# A nanobody on the helices of a TetR family regulator

The starting design was a 113-residue nanobody, modelled with its three binding loops (CDRs) and part of its framework against a helical face of a TetR family transcriptional regulator from Marinobacter mobilis. All structures here were computed, and each verdict on binding was a prediction, never a measurement.

Target sequence: MLIEQANQDLTARIIAEASTDNGLHQRIEEGIRAYFAWGSEMGPVAYGIYREGFDEKSPAWRYRQQTISAVITIIRQQLNVLGFRHVSCLSIETLVGWIESAGATLFRHYPVAADTVEEQRELTTQMVKVMLDVVLEKN

Starting nanobody, numbered sequentially rather than by an antibody scheme: DVQLQASGGGSVQAGGSLRLSCVASQNILSFLYMGWYRQVPGSQRERVALIYKNSASYAGSVEGRFTISRDNAKNSIYLQMNNLKPEDSAVYYCRALDEDDYWGQGTQVTVSS

A model of the two together, with the target as the first chain:
């Protein structure tokens, strides 16, 4: 199924970037890069996949849940190693939601220039790093 | 508890091939992903190959020469290493990850000129 293949490809890219032994901020940056690269390759279809992922009756909903679960697993493992076991799954889900929304906002407007995609990716990365630092300090 | 047993290392001349095996003590479908890493003394461990469901990814230095695969019935993953080079010499470790991080004991690969 096309939606299944697209979601599994996204998850595989995120896992490939996160499986290196880089620092937490680097791993987040590479995960965001993988998501934006995936969106650029999907083009306008990426926004449709995003929208379908919120419909519980759509297969895309289940595949989105699998992707989110995989991302949470990876981040929790990394935070556990770093001693941040107190960070809730809800906080992690919220961060993932911000990244997803930033991508979807861009995907609505495809096709766009490569420089615009890179600017949005850099902004998203900077915002998420700041948000993560707040979450880690508060806990 | 989860145990990973890596084997298949050895000595080979440049251009040769080796096949590494890693057997898990439990159903490997329970892990998010599995992979192969390598380490040269004095360096950080580096990812060589990774398998997630039906997707495989590779370090650029081994792409086209190495192939990761799995056999769910045998709870095993494999690394087929072709056209080996002296810079591939390292201890190779298998890894499995869920919310916990599991590593095998490693197997030595030595490639001579």
């Amino acid at each position: 199924m096309l939606i299944e293949q697209a979601n599994q490809d996204l998850t595989a890219r995120i896992i490939a970037e996160a499986s290196t032994d880089n620092g937490l901020h680097q791993r987040i940056e590479e995960g965001i890069r993988a998501y934006f690269a995936w969106g650029s390759e999907m083009g306008p279809v990426a926004y449709g996949i995003y929208r379908e992922g919120f419909d519980e009756k759509s297969p895309a909903w289940r595949y989105r849940q699998q992707t989110i679960s995989a991302v949470i697993t990876i981040i929790r493992q990394q935070l556990n190693v770093l001693g941040f076991r107190h960070v809730s799954c809800l906080s992690i889900e919220t961060l993932v939601g911000w990244i997803e929304s930033a991508g979807a906002t861009l995907f609505r407007h495809y096709p766009v220039a490569a420089d615009t995609v890179e600017e949005q990716r850099e902004l998203t990365t900077q915002m998420v790093k700041v948000m993560l630092d707040v979450v880690l300090e508060k806990n | 508890d989860v145990q990973l047993q890596a084997s298949g290392g050895g000595s080979v001349q440049a251009g040769g091939s080796l096949r590494l095996s890693c057997v898990a003590s439990q159903n490997i479908l329970s892990f998010l992903y599995m992979g192969w890493y390598r380490q040269v003394p004095g360096s950080q461990r580096e990812r060589v190959a990774l398998i997630y469901k039906n997707s495989a990814s590779y370090a650029g230095s081994v792409e086209g020469r190495f192939t990761i695969s799995r056999d769910n019935a045998k709870n095993s993953i494999y690394l087929q290493m072709n056209n080996l080079k002296p810079e591939d010499s390292a201890v190779y470790y298998c890894r499995a990850l869920d919310e916990d991080d599991y590593w095998g004991q490693g197997t030595q690969v030595t490639v001579s000129s």

In CDR1, the binder's Leu32 lay against the target's Ile15, Ala70, Thr73 and Ile74, and its Tyr33 against Ile15 and Ser19. In CDR2, Leu50 touched target Ile15, Tyr52 covered Thr11, Ala12 and Ile15, and Lys53 hydrogen-bonded to Gln66. In CDR3, Leu97 rested on target Gln77. The binder's Tyr37, Arg47 and Arg95 all hydrogen-bonded to target Ser19, and Arg47 also to the backbone of Ala16.

Each design added mutations to the template, the best design so far, and was judged against it.

## The loops over Ile15

Y33F+L97F was expected to hurt binding greatly. The binder lost the hydroxyl of Tyr33, beside target Ile15 and Ser19, and gained a rigid ring where Leu97 had met Gln77. No reliable pose emerged, so neither mutation could be blamed alone.

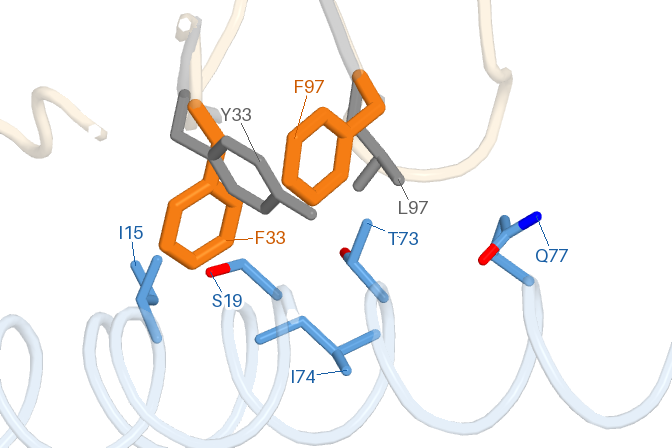
Y33F+L97F laid onto the template's pose near Ile15, Ser19 and Gln77, with old side chains gray, new ones orange and target residues blue. Each close-up shows one of several predicted models, with close polar atoms joined by dashes; the discussion ignores those that don't recur across predictions.

L32V+Y33K was also expected to do severe harm. It shortened the binder's Leu32 and replaced the neighbouring ring with a flexible, charged chain. The complex could not be modelled with confidence; lysine may have been a poor partner for the target's nonpolar Ile15.

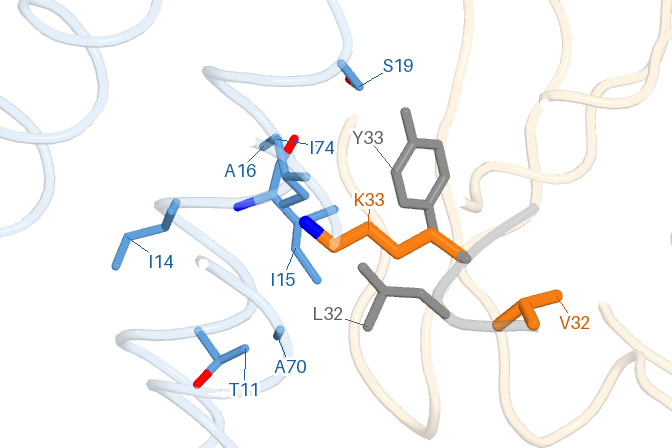
L32V+Y33K laid onto the template's pose near target Ile15, Ser19, Ala70 and Ile74.

For Y52G+L97V, the prediction was a large loss. Glycine removed the binder's ring from target Thr11, Ala12 and Ile15, while valine shortened the side chain facing Gln77. The pose became uncertain, plausibly because so much packing surface had gone.

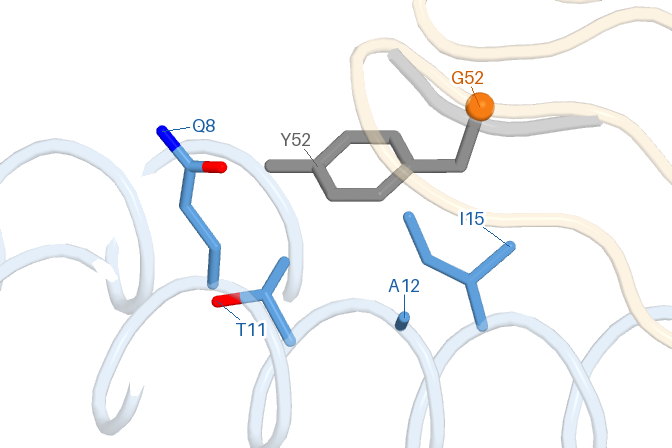
Y52G laid onto the template's pose near target Gln8, Thr11, Ala12 and Ile15.

L32F+Y33S was expected to hurt badly. In effect it moved CDR1's ring one position back, toward target Ala70, Thr73 and Ile74, leaving a small polar residue by Ile15. No dependable pose was found, suggesting that bulk at 32 could not replace bulk at 33.

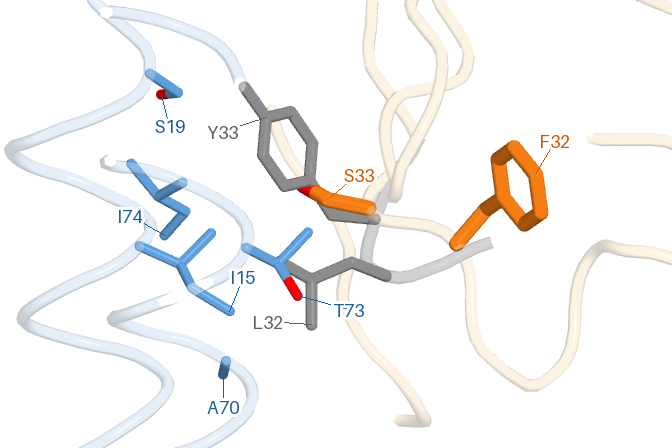
L32F+Y33S laid onto the template's pose near target Ile15, Ser19, Ala70 and Ile74.

## CDR2 and its partners

With Y33F+S57R, binding was expected to suffer heavily. Besides removing the binder's Tyr33 hydroxyl, it put a long cation where Ser57 had only grazed target Ala16. Repulsion from the target's nearby Arg13 was conceivable, but there was no trustworthy pose to check.

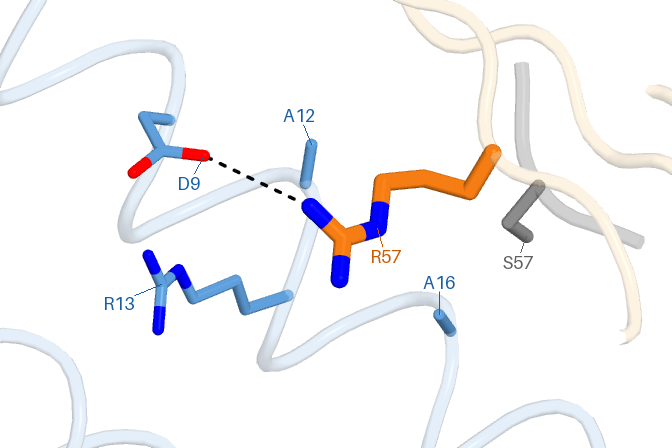
S57R beside target Asp9, Ala12, Arg13 and Ala16.

Y52L+D98G+E99S was expected to be very damaging. It exchanged the binder's broad ring over target Thr11, Ala12 and Ile15 for a smaller branched chain, and removed CDR3 acids that had brushed Thr73 and Gln77. The model settled on no clear pose. Lost packing, altered charge or a looser loop could each have contributed.

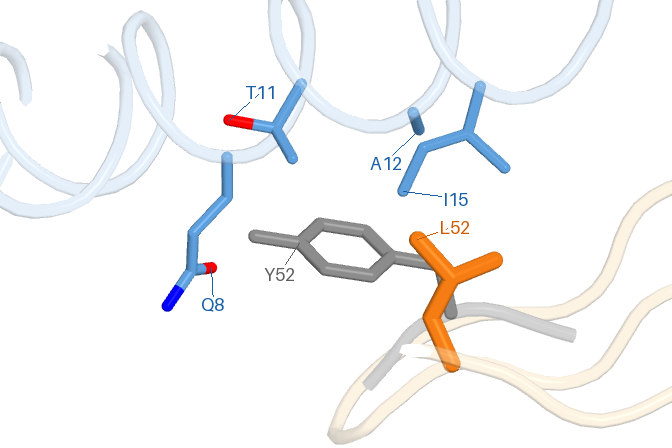
Y52L beside target Gln8, Thr11, Ala12 and Ile15.

## The patch around Ile74

L32V+Y33F+L97V was expected to help greatly, and became the template. The binder's Val32 kept only target Ile74 from leucine's wider footprint. Phe33 retained Ile15 and Ser19 and now reached Ile74, as did Val97, which still touched Gln77. The binder's Tyr52 gained Ala70, while its Lys53 lost the hydrogen bond to Gln66.

Each of these mutations had already appeared in a design that fared badly. Together, the shorter valines may have let the less polar ring settle against the target's Ile74, forming a compact hydrophobic cluster. The credit belonged to the combination.

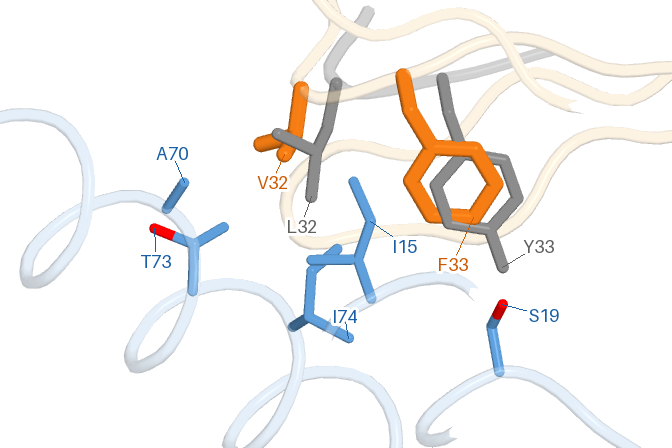
L32V and Y33F beside target Ile15, Ser19, Ala70, Thr73 and Ile74.

## The CDR2 turn at Gln8

S55R+R95K was expected to hurt sharply. The binder's Ser55 had hydrogen-bonded to target Gln5 and Asp9; arginine bonded to the Gln5 backbone and lay across Gln8, Asp9 and Ala12. In CDR3, Lys95 made no lasting contact where Arg95 had bonded to the target's Ser19 backbone. The binder's Phe33 also slipped off Ser19 and Ile74, and new contacts from its Glu99 did not compensate. Lysine kept the charge but probably lacked arginine's reach and bonding geometry.

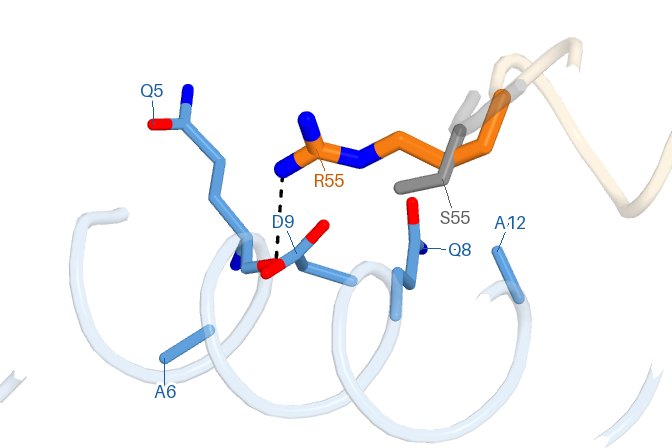
S55R beside target Gln5, Gln8, Asp9 and Ala12.

N54S+S55A was expected to help, and was carried forward. The binder's Ser54 kept the backbone hydrogen bond that asparagine had made to target Gln8 and added a bond through its side chain. Ala55 gave up serine's bonds to Gln5 and Asp9 and simply rested on Gln8. Exposed hydrogen bonds compete with water, so those may have been worth less than a close fit around Gln8.

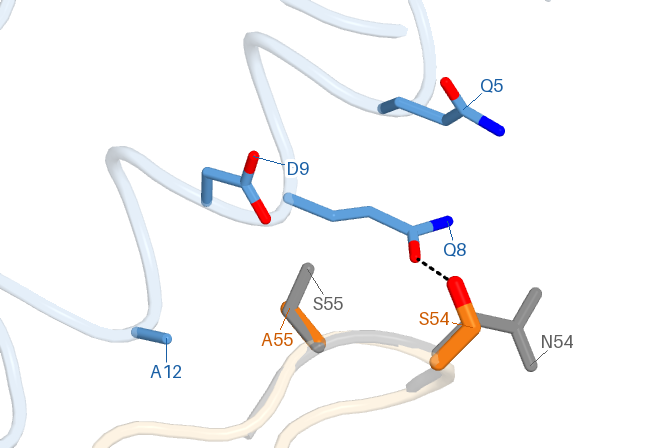
N54S+S55A beside target Gln5, Gln8, Asp9 and Ala12.

## Position 33 and Ser19

F33L+S57N+D101E was expected to cost a great deal. The binder's Leu33 held target Ile15 and Ile74 but no longer touched Ser19, and Arg95 lost its bond to the Ser19 backbone. Position 57 shifted from target Ala12 to Ala16, and Glu101 bonded to Gln77, which aspartate had barely reached. That peripheral gain apparently could not offset the losses at Ser19.

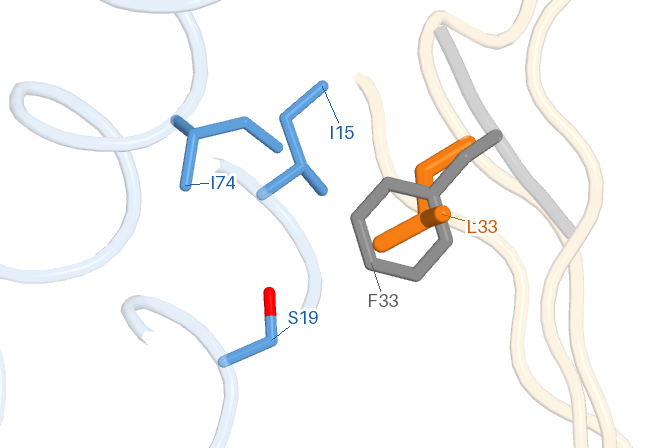
F33L beside target Ile15, Ser19 and Ile74.

V32L+F33Y+D100N, which restored the original CDR1, was expected to hurt markedly. The binder's Leu32 touched target Ala70, Thr73 and Ile74, just as Val32 did in this template, and position 100 stayed marginal near Gln77. Tyr33, however, kept only Ile15, while Val97 lost Ile74 and Arg95 lost Ser19. The larger CDR1 residues may have pried the cluster apart.

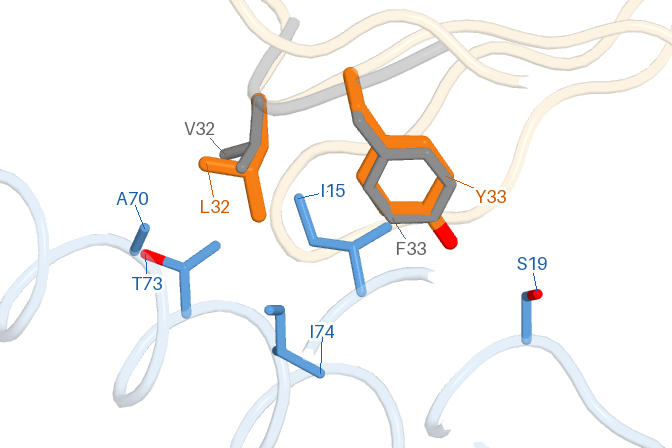
V32L+F33Y beside target Ile15, Ser19, Ala70, Thr73 and Ile74.

A steep drop was expected from F33Y+K53L+A55S. The binder's Tyr33 again missed target Ile74. Leu53 touched Gln8 as lysine had, but Ser55 left Gln8 and only skimmed Ala12. The binder's Tyr37 and Arg47 regained bonds to Ser19, yet Leu50 lost Ala12 and Ala16, and Tyr52 lost Ala70. Trading packing for polar contacts seemed a poor exchange here.

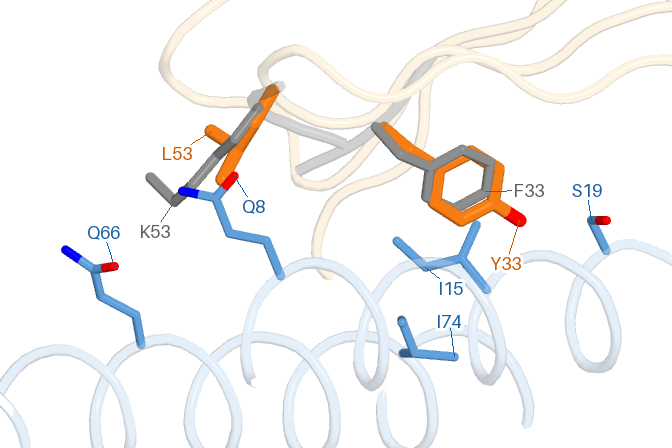
F33Y and K53L beside target Gln8, Ile15, Ser19, Gln66 and Ile74.

F33L+L50F+R95S was expected to hurt severely. It removed the binder's central ring, enlarged Leu50 where it lay against target Ala12, Ile15 and Ala16, and cut away the arginine that reached Ser19. With all these contacts disturbed, no credible pose remained.

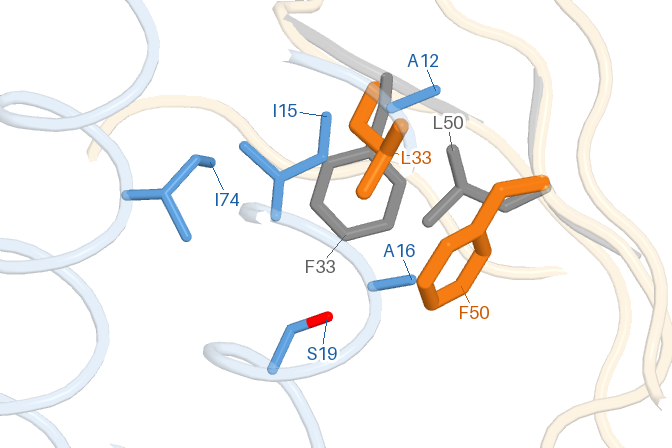
F33L and L50F laid onto the template's pose near target Ala12, Ile15, Ala16, Ser19 and Ile74.

## The rim of the interface

K53R+A55G+D98I was expected to do major harm. The binder's Lys53 and Ala55 had both leaned on target Gln8, while Asp98 sat loosely near Thr73, Ile74 and Gln77. Glycine may have loosened the turn, or isoleucine crowded CDR3, but the pose was too uncertain to tell.

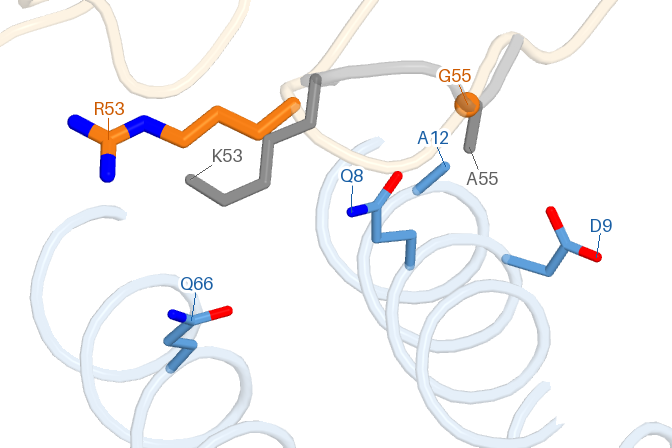
K53R and A55G laid onto the template's pose near target Gln8, Asp9, Ala12 and Gln66.

S57N+D100E was expected to help, and became the template. The binder's Asn57 rested on target Ala12 as serine had, Glu100 remained at the fringe of Gln77, and Val32 lost Thr73. These contacts did not explain the gain. They did accompany a better result than S57N had seen alongside F33L and D101E, suggesting that asparagine was not the main problem there.

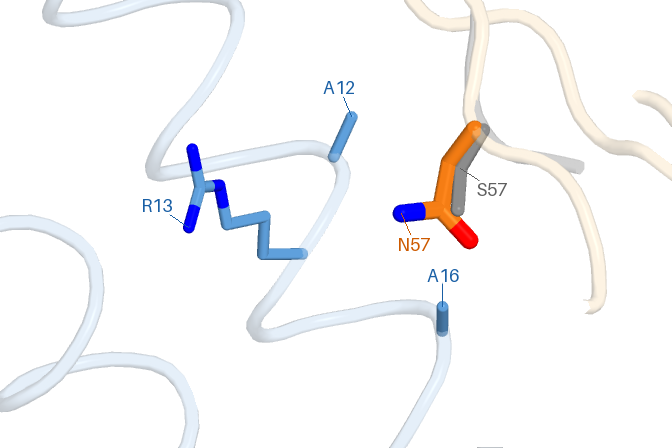
S57N beside target Ala12, Arg13 and Ala16.

For A55S+D101G, the expectation was substantial harm. The binder's Ser55 kept target Gln8 and recovered bonds to Gln5 and the Asp9 backbone, while position 101 stayed barely in contact with Gln77. Val32 gained Ala70 and Thr73, but the binder's Arg47 lost a salt bridge with target Glu17. That loss, or glycine's flexibility in CDR3, may have outweighed the added contacts.

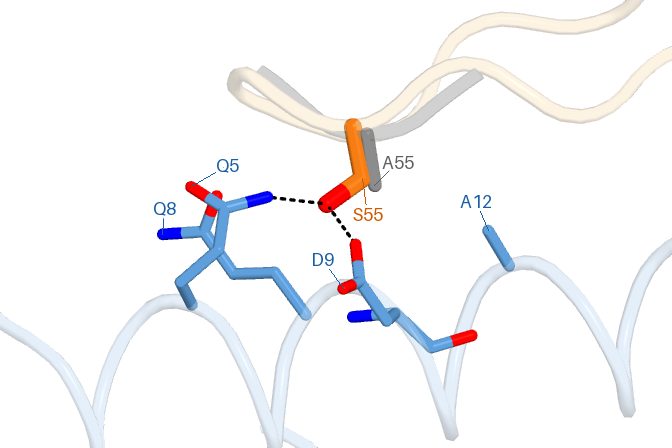
A55S beside target Gln5, Gln8, Asp9 and Ala12.

## Contacts with Ser19, Ile74 and Ala12

R95T+V97P was expected to hurt greatly. Threonine was probably too short to inherit the binder's bond to the target's Ser19 backbone, and proline constrained the loop where Val97 had met Ile74. No convincing pose was obtained.

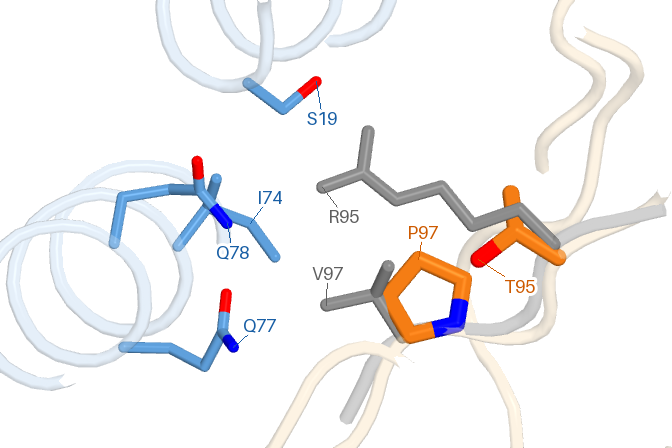
R95T+V97P laid onto the template's pose near target Ser19, Ile74, Gln77 and Gln78.

V32E+N57F was likewise expected to weaken binding drastically. It placed a charge on the binder against the target's hydrophobic Ile74, and a bulky ring where Asn57 had met Ala12. The pose was again unresolved; burying the acid or crowding the helix could have been responsible.

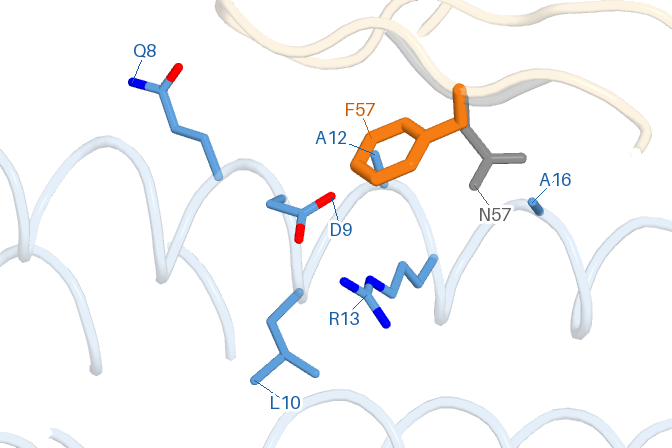
N57F laid onto the template's pose near target Asp9, Ala12, Arg13 and Ala16.

## The whole interface

The best design carried L32V+Y33F+N54S+S55A+S57N+L97V+D100E. It was predicted to bind far better than the start, with a confidently modelled interface.

Its sequence: DVQLQASGGGSVQAGGSLRLSCVASQNILSFVFMGWYRQVPGSQRERVALIYKSAANYAGSVEGRFTISRDNAKNSIYLQMNNLKPEDSAVYYCRAVDEEDYWGQGTQVTVSS

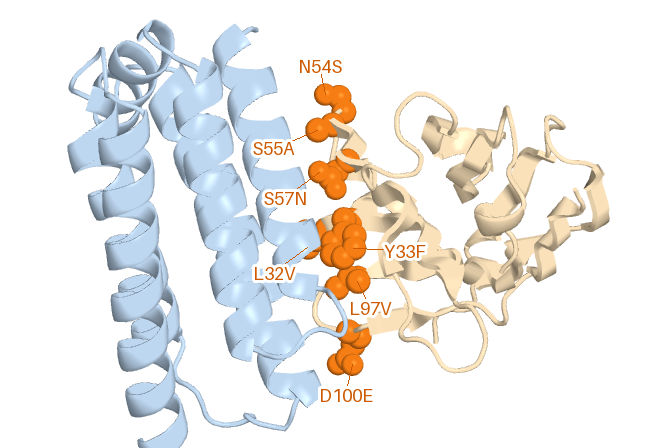
The final complex, with the target pale blue, the binder pale orange and side chains that differ from the start as orange spheres.

The predictions favored a compact nonpolar cluster on the target's Ile74: binder Val32 and Val97 with Phe33, whose ring also spanned Ile15 and Ser19. Beside it, they favored keeping the binder's aromatic Tyr52 across target Gln8, Thr11, Ala12, Ile15 and Ala70, and Leu50 on Ala12 and Ala16. Small residues suited the binder's turn at target Gln8, with serine bonding from 54 and alanine packing from 55, while a modest polar residue fitted at 57.

The favored polar anchor was the binder's Arg95 on the target's Ser19 backbone. The framework supported it, with binder Arg47 paired to target Glu17, and Gln44 and Arg45 to Asp21.

The predictions disfavored designs with charge or extra bulk in the cluster, lost rings at 33 or 52, a shorter residue at 95, large side chains at 57, or new glycines in the loops. Because mutations always came in groups, these were patterns rather than isolated effects. Extra hydrogen bonds at the rim did not rescue any design whose central contacts had slipped.